# Substitutions in a minibinder against a TNase-like protein

The target is a TNase-like domain-containing protein from Cyanophyceae.

Target sequence (possibly a single domain): MCGIDAPELDQPLGYESRDFARSLVAAAGNNIILMPIEKDRYGRTVAEVFVVLKDGQEQSLQEELLKSGLAYVYQRYISGCFNAESMKEAEAIAVSKRIGVWSGNHEKPWDYRKRKR

Starting minibinder: NPGDIPVDVERQPLPDGGVIYRAKGPTFRVIFILPPSEVGASLRDIVAELEPILSREEREAIAMALEEARAAHQ

Folding the sequences together gives this model.
Amino acid sequence: MCGIDAPELDQPLGYESRDFARSLVAAAGNNIILMPIEKDRYGRTVAEVFVVLKDGQEQSLQEELLKSGLAYVYQRYISGCFNAESMKEAEAIAVSKRIGVWSGNHEKPWDYRKRKR
Amino acid sequence: NPGDIPVDVERQPLPDGGVIYRAKGPTFRVIFILPPSEVGASLRDIVAELEPILSREEREAIAMALEEARAAHQ
């Protein structure tokens, strides 16, 4: 997903982040919009992801994960994302409320990946 | 088996050179909005963004159907 990084499945909150994303998709009836933007420096696709609610409203998956403290803004790549400002605001909400990855001491997923290999 | 999941794909070219793929399966609908810079990109890599959300079988079925739709218009 564009501009964010979530905990790995074997990190604290990794399971919760995955389940939250799945619950949002399920609540939207598995109705998804995916908009690829570019490749990162590792060749991975960078995409914006939305769910379409039953009333027709579109909900950014990245913003909802950030707002709930279940992902981090990845500052290096966020400027290329269409929703960069809204995503930064969503993360700030989680920081101010000290929820999820902002409650206590959590290792960043990019540091975790580096330490594990 | 990904071939056991029916996926219908509609392809819509856009005036700016982009393309939309609308994939509909038994339990999902995924709209892929590809800008002009991404119309030739790996569809498998694009579908991989759905890894947290859809099963491997569903993603593979989508990727196969997208490849068929793209090949039909080349």

All structures and outcomes described here are computational predictions that have not been verified by experiment.

## 1. I31F, F32I and L50F

In the binder's third strand, Ile31 forms backbone hydrogen bonds with target Ile32 and Leu34 and rests against target Ile33, while Phe32 meets target Leu34. Leu50, in the binder's first helix, covers target Ile32 and Leu34.

Due to these substitutions, the predicted interaction is severely undermined. No reliable bound arrangement emerges, so the starting design remains the current lead. Reshaping several hydrophobic side chains at once may spoil their fit, but none can be blamed individually.

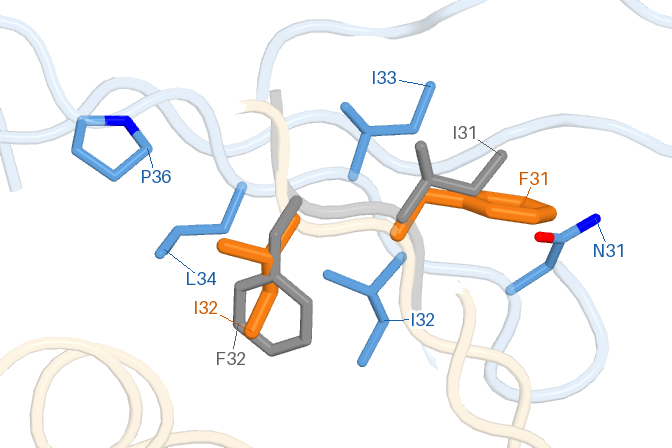
I31F and F32I near target Ile32, Ile33 and Leu34, with old side chains gray, new ones orange and target residues blue. Only one of the repeated predictions is pictured each time, with dashes for its possible hydrogen bonds; the description keeps to bonds found in a majority of the models.

## 2. V30L and I53D

The binder's strand residue Val30 contacts target Ile32, and its loop residue Ile53 contacts target Val25.

Following these substitutions, the complex shows impaired binding in the model, and the mutant is discarded. Leu30 still reaches target Ile32, but Asp53 only grazes Val25, and binder Glu49 and Leu50 lose contacts. A carboxylate beside a hydrophobic patch is a plausible cause, although V30L may contribute.

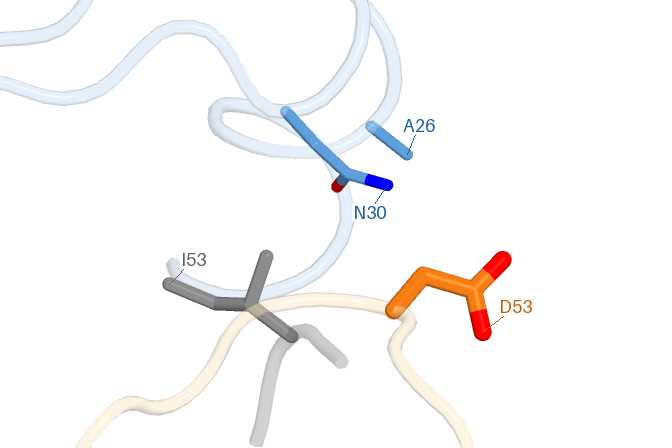
I53D near target Ala26 and Asn30, with the old binder superimposed on the new pose.

## 3. F28L, I31N and D45T

Binder Phe28, in a loop, brushes target Asn30; Ile31 pairs with the target strand; and the helical Asp45 forms a salt bridge with target Lys39.

With these substitutions, affinity will probably stay put, and the current lead stands. Binder Asn31 preserves the backbone hydrogen bonds but loses the contact with target Ile33, and binder Thr45 trades the salt bridge for contact with target Thr45. Neither lost interaction appears essential.

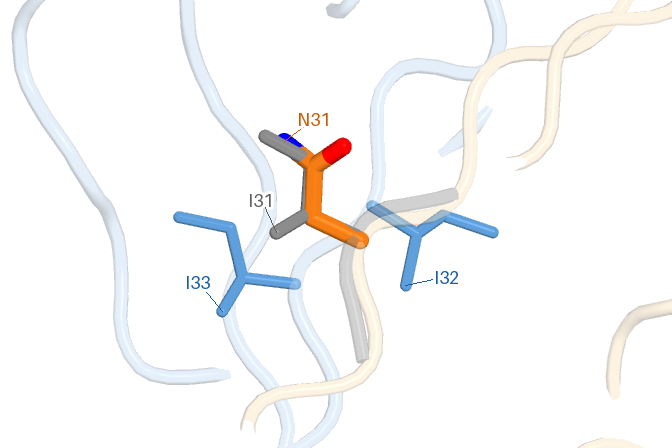
I31N beside target Ile32 and Ile33.

## 4. V30N, F32V and D45N

Binder Val30 and Phe32 lie against target Ile32 and Leu34, respectively, and Asp45 pairs with target Lys39.

Due to these changes, the modelled interaction is greatly weakened, and the mutant is dropped. It has no dependable docked structure. Since the salt bridge seemed dispensable in mutant 3, the likelier cause is lost hydrophobic surface at binder positions 30 and 32.

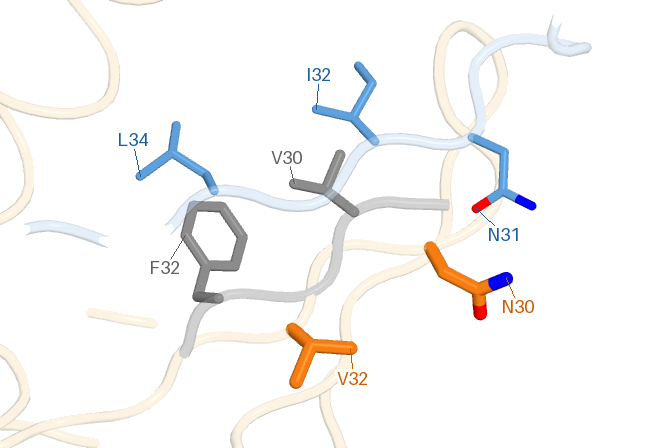
V30N and F32V near target Asn31, Ile32 and Leu34, with the mutant superimposed on the earlier design's pose.

## 5. E38M

Glu38 lies in a binder loop, against target Pro36 and Ile37.

Following E38M, the complex shows improved predicted binding, and this mutant becomes the current lead. Met38 retains those contacts and also reaches target Glu38, while binder Leu54 gains contact with target Ile32. Methionine probably suits the nonpolar proline and isoleucine better, and it removes a negative charge near the target's glutamate.

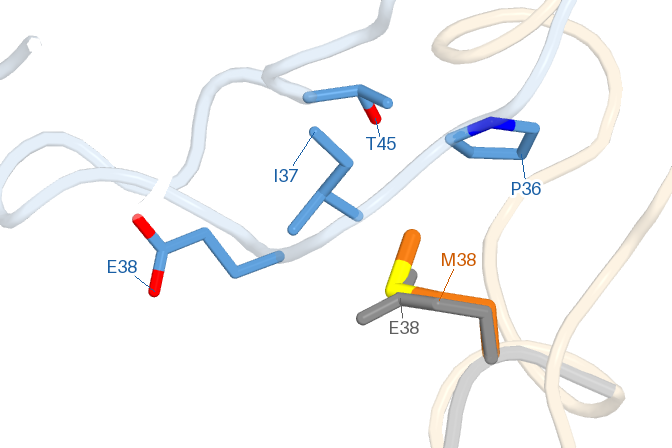
E38M with target Pro36, Ile37, Glu38 and Thr45.

## 6. A41R and L54I

Both positions are in binder loops: Ala41 skims target Lys39, and Leu54 touches target Ile32.

With this pair, affinity is expected to stay about level, and neither is retained. Ile54 preserves the contact. Arg41 brings positive charge close to target Lys39, which may offset new hydrogen bonds from binder Ser37 to target Glu38 and from binder Glu49 to the backbone of target Ala47.

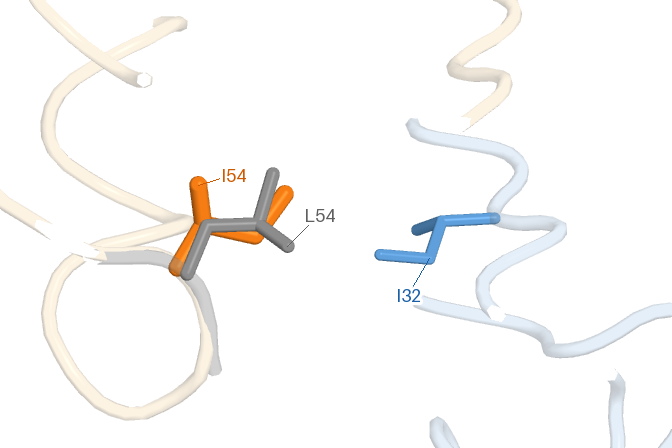
L54I beside target Ile32.

## 7. R29V and A41R

Binder Arg29, in the third strand, forms backbone hydrogen bonds with target Asn30 and Ile32. Ala41 lies at the fringe of target Lys39.

The predicted interaction is essentially undisturbed by these substitutions, so the current lead is kept. Val29 makes the same hydrogen bonds, which need only the main chain and thus probably tolerate a different side chain. Arg41 now makes only glancing contact with target Glu38.

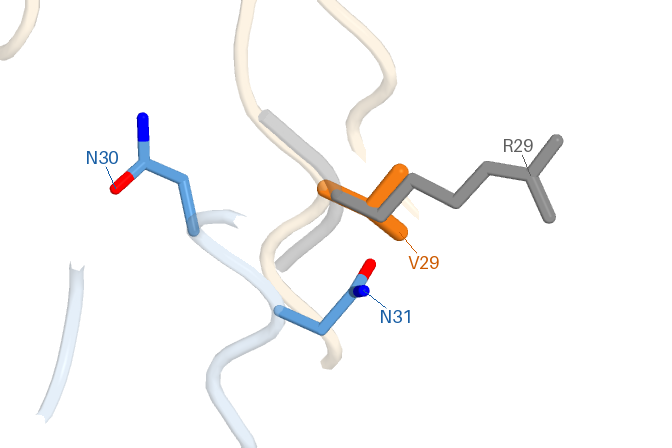
R29V beside target Asn30 and Asn31.

## 8. N1G, I46A and E49V

The binder's terminal Asn1 has no persistent target contact. In its first helix, Ile46 meets target Pro36, while Glu49 lies against target Thr45 and Ala47 and hydrogen-bonds to the backbone of Met1.

Following these substitutions, the complex shows stronger computed binding, and all three enter the current lead. Val49 gives up the hydrogen bond but adds target Leu34 to its contacts with Thr45 and Ala47. Ala46 touches the target only lightly, and Gly1 remains uninvolved. Valine may suit this largely nonpolar surface better than glutamate, and alanine may let the helix settle, but their effects cannot be separated.

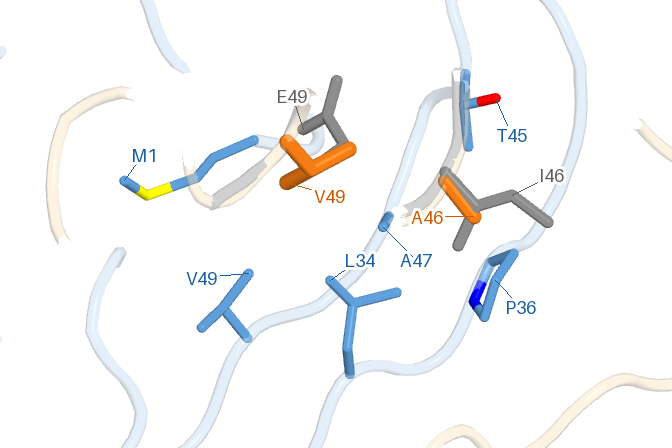
E49V and I46A with target Met1, Leu34, Pro36, Thr45, Ala47 and Val49.

## 9. R29S and L50F

Binder Arg29 contributes to the strand pairing, and Leu50 now rests on target Leu34.

With these substitutions, affinity will probably decrease, and the mutant is set aside. Ser29 keeps the backbone bonds and Phe50 reaches both target Ile32 and Leu34, so lost contacts do not explain the decline. The rigid ring may fit poorly, or serine may make the strand less stable.

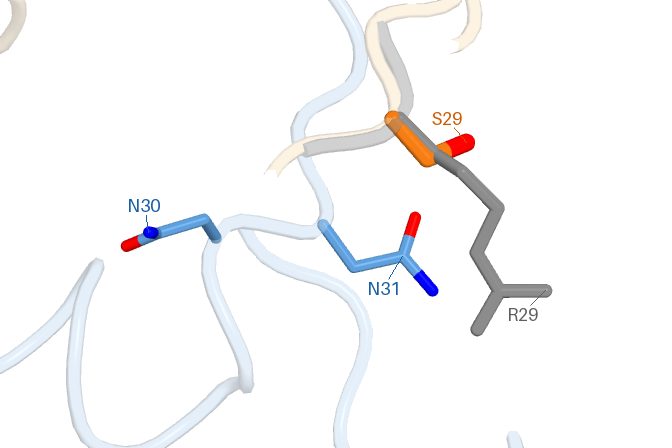
R29S beside target Asn30 and Asn31.

## 10. F28L and I53V

Binder Phe28 is only loosely associated with target Asn30, and Ile53 leans on Val25 in a target helix.

Due to these substitutions, the predicted interaction is reinforced, and both pass into the current lead. Leu28 remains peripheral, but Val53 nestles against target Ala21, Arg22 and Val25. Binder Val49 also gains target Met1, and binder Leu50 gains target Ile32 and Val49. The smaller residue at position 53 may let this region seat more closely, although the mutant does not isolate it.

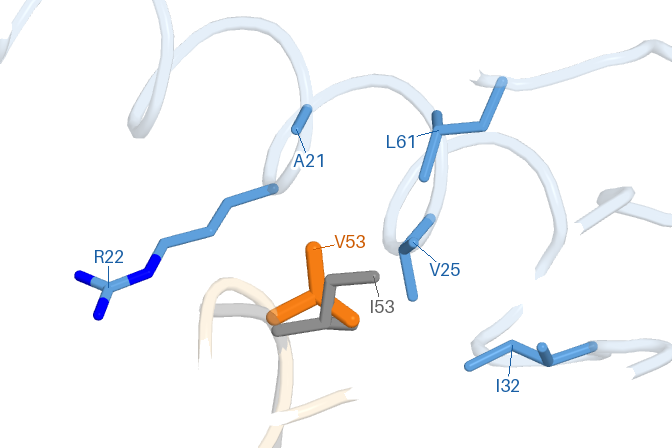
I53V with target Ala21, Arg22, Val25, Ile32 and Leu61.

## 11. I33V, L34M and P52L

Binder Ile33 contacts target Ile33 and Met35 and pairs with the backbone of target Leu34. Binder Leu34 meets target Pro36, and the backbone of binder Pro52 hydrogen-bonds to target Arg22.

Following these substitutions, the complex shows unchanged binding in the model, and none is adopted. The hydrogen bonds persist, and Met34 still meets target Pro36. Val33 loses target Ile33, whereas Leu52 adds target Met1, Arg18 and Ala21, so gains and losses may cancel.

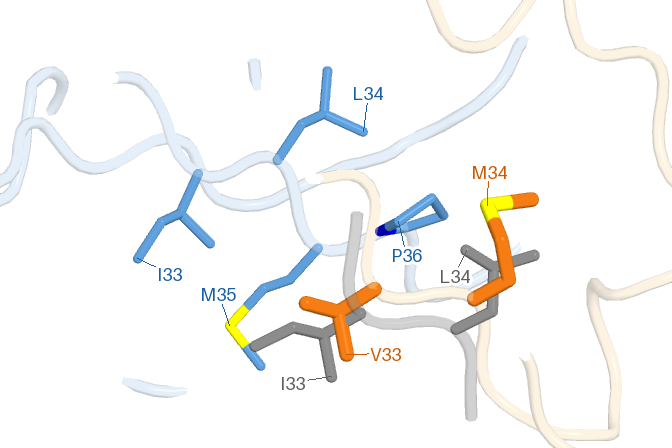
I33V and L34M with target Ile33, Leu34, Met35 and Pro36.

## 12. L50Y

Binder Leu50 occupies a hydrophobic patch formed by target Ile32, Leu34 and Val49.

In the event of L50Y, affinity will probably fall sharply, so leucine stays. Tyr50 hydrogen-bonds to the backbone of target Leu34 but loses target Val49, and binder Val49 loses target Met1. This single substitution suggests that the site poorly accommodates a large aromatic ring, consistent with the mutants carrying Phe50.

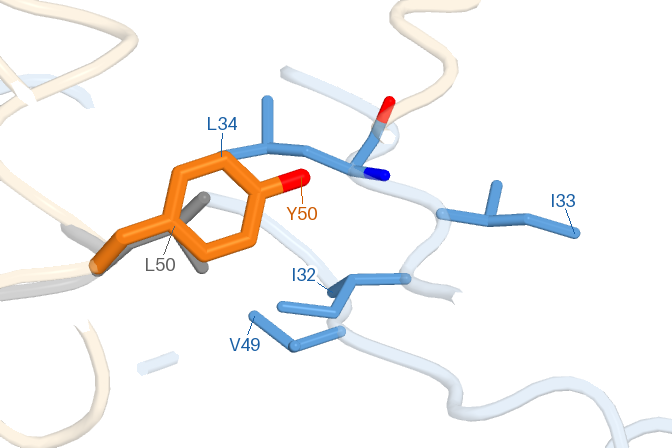
L50Y with target Ile32, Ile33, Leu34 and Val49.

## 13. L28I, A41R and S42T

The binder loop residues Leu28, Ala41 and Ser42 lightly touch target Asn30, Lys39 and Thr45, respectively.

Due to these substitutions, the modelled interaction is undermined, and the current lead is unchanged. Ile28 contacts target Asn30 more fully, but binder Val49 loses target Thr45 and Leu50 loses target Ile32. Arg41 again approaches target Lys39, yet A41R appeared in two neutral mutants, so repulsion alone is an unlikely explanation.

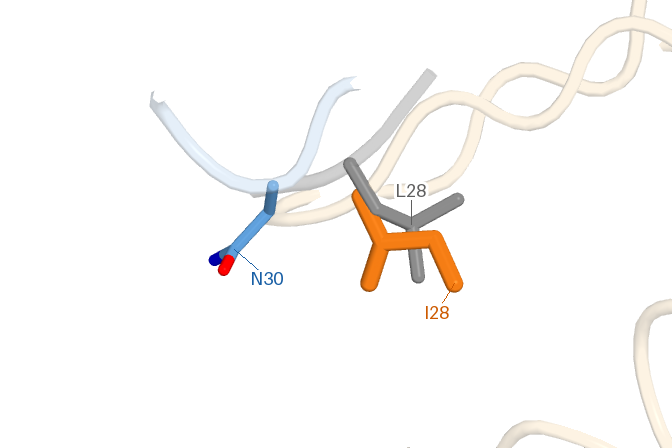
L28I beside target Asn30.

## 14. R29L and L50I

Binder Arg29 bonds to the target backbone at Asn30 and Ile32, and Leu50 sits among target Ile32, Leu34 and Val49.

Following these substitutions, the complex shows greatly impaired predicted binding, and the mutant is rejected. Both new residues keep the same partners, so the contacts offer no explanation. Position 29 has tolerated valine, which casts more suspicion on Ile50, whose β-branching may disturb the helix or its fit.

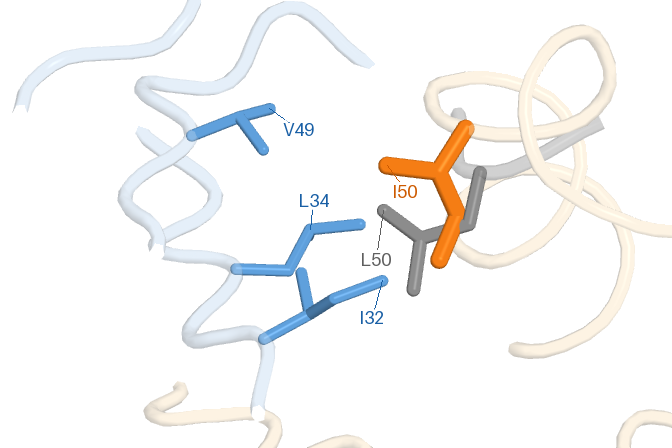
L50I with target Ile32, Leu34 and Val49.

## 15. R29Q

Binder Arg29 engages target Asn30 and Ile32 through its main chain.

In the event of R29Q, affinity will probably hold steady, and the current lead is retained. Gln29 keeps the strand pairing and adds a hydrogen bond to target Asn31. That bond may bring little because water competes for exposed polar groups.

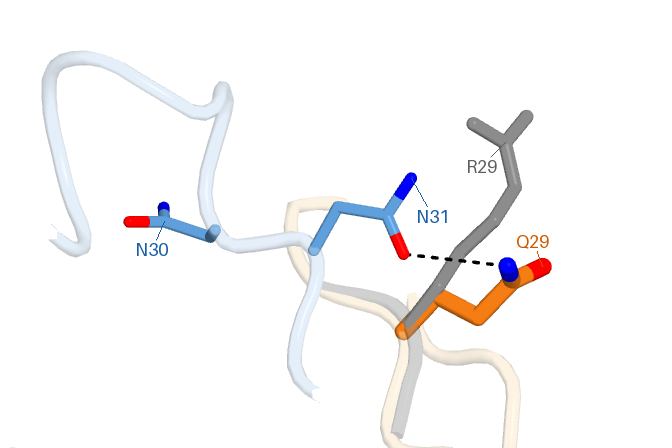
R29Q beside target Asn30 and Asn31.

## 16. R29Q, V30I and L34V

Along the binder strand, Arg29 pairs with the target backbone, Val30 contacts target Ile32, and Leu34 contacts target Pro36.

The computed interaction is largely undisturbed by these substitutions, and they are not carried forward. Gln29 and Ile30 preserve the existing contacts, while the shorter Val34 scarcely reaches target Pro36. Binder Val49 and Leu50 each shed a contact. These strand positions seem to tolerate modest changes in size.

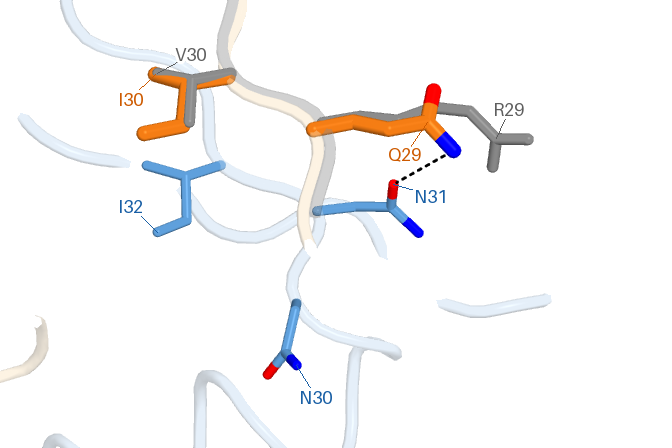
R29Q and V30I with target Asn30, Asn31 and Ile32.

## What the predictions favor

The best design is mutant 10, which carries N1G, F28L, E38M, I46A, E49V and I53V. It has a confidently modelled interface and is predicted to bind far better than the starting design.

Final sequence: GPGDIPVDVERQPLPDGGVIYRAKGPTLRVIFILPPSMVGASLRDAVAVLEPVLSREEREAIAMALEEARAAHQ

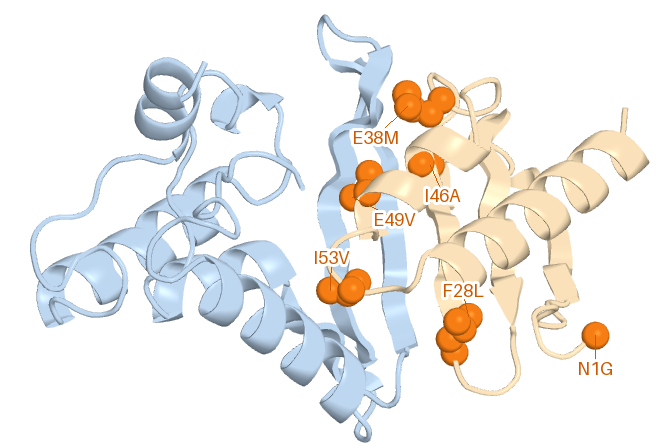
The final complex, with the target pale blue, the binder pale orange and side chains that differ from the start as orange spheres.

The predictions favor a binder that pairs a strand with target Asn30 to Leu34 and covers the adjacent hydrophobic surface. Binder positions 29, 31 and 33 supply the backbone hydrogen bonds and accept some side-chain variation. Positions 30 and 32 appear to need hydrophobic residues against target Ile32 and Leu34. Valine or isoleucine serves at 30, and phenylalanine is the safest choice at 32, although it was never replaced alone.

Beyond the strand, the model favors methionine at binder position 38 against target Pro36 and Ile37, alanine at 46 together with valine at 49, and valine at 53 against the target helix. Leucine at 50 looks especially important, since every mutant replacing it is predicted to bind less well.

The choices to avoid are aromatic residues at binder position 50 and, less certainly, isoleucine there, aspartate at 53, or a polar residue at 30 combined with a smaller one at 32. Extra hydrogen bonds and peripheral charges bring no clear predicted gain, and the favored designs rely instead on closely fitting nonpolar side chains.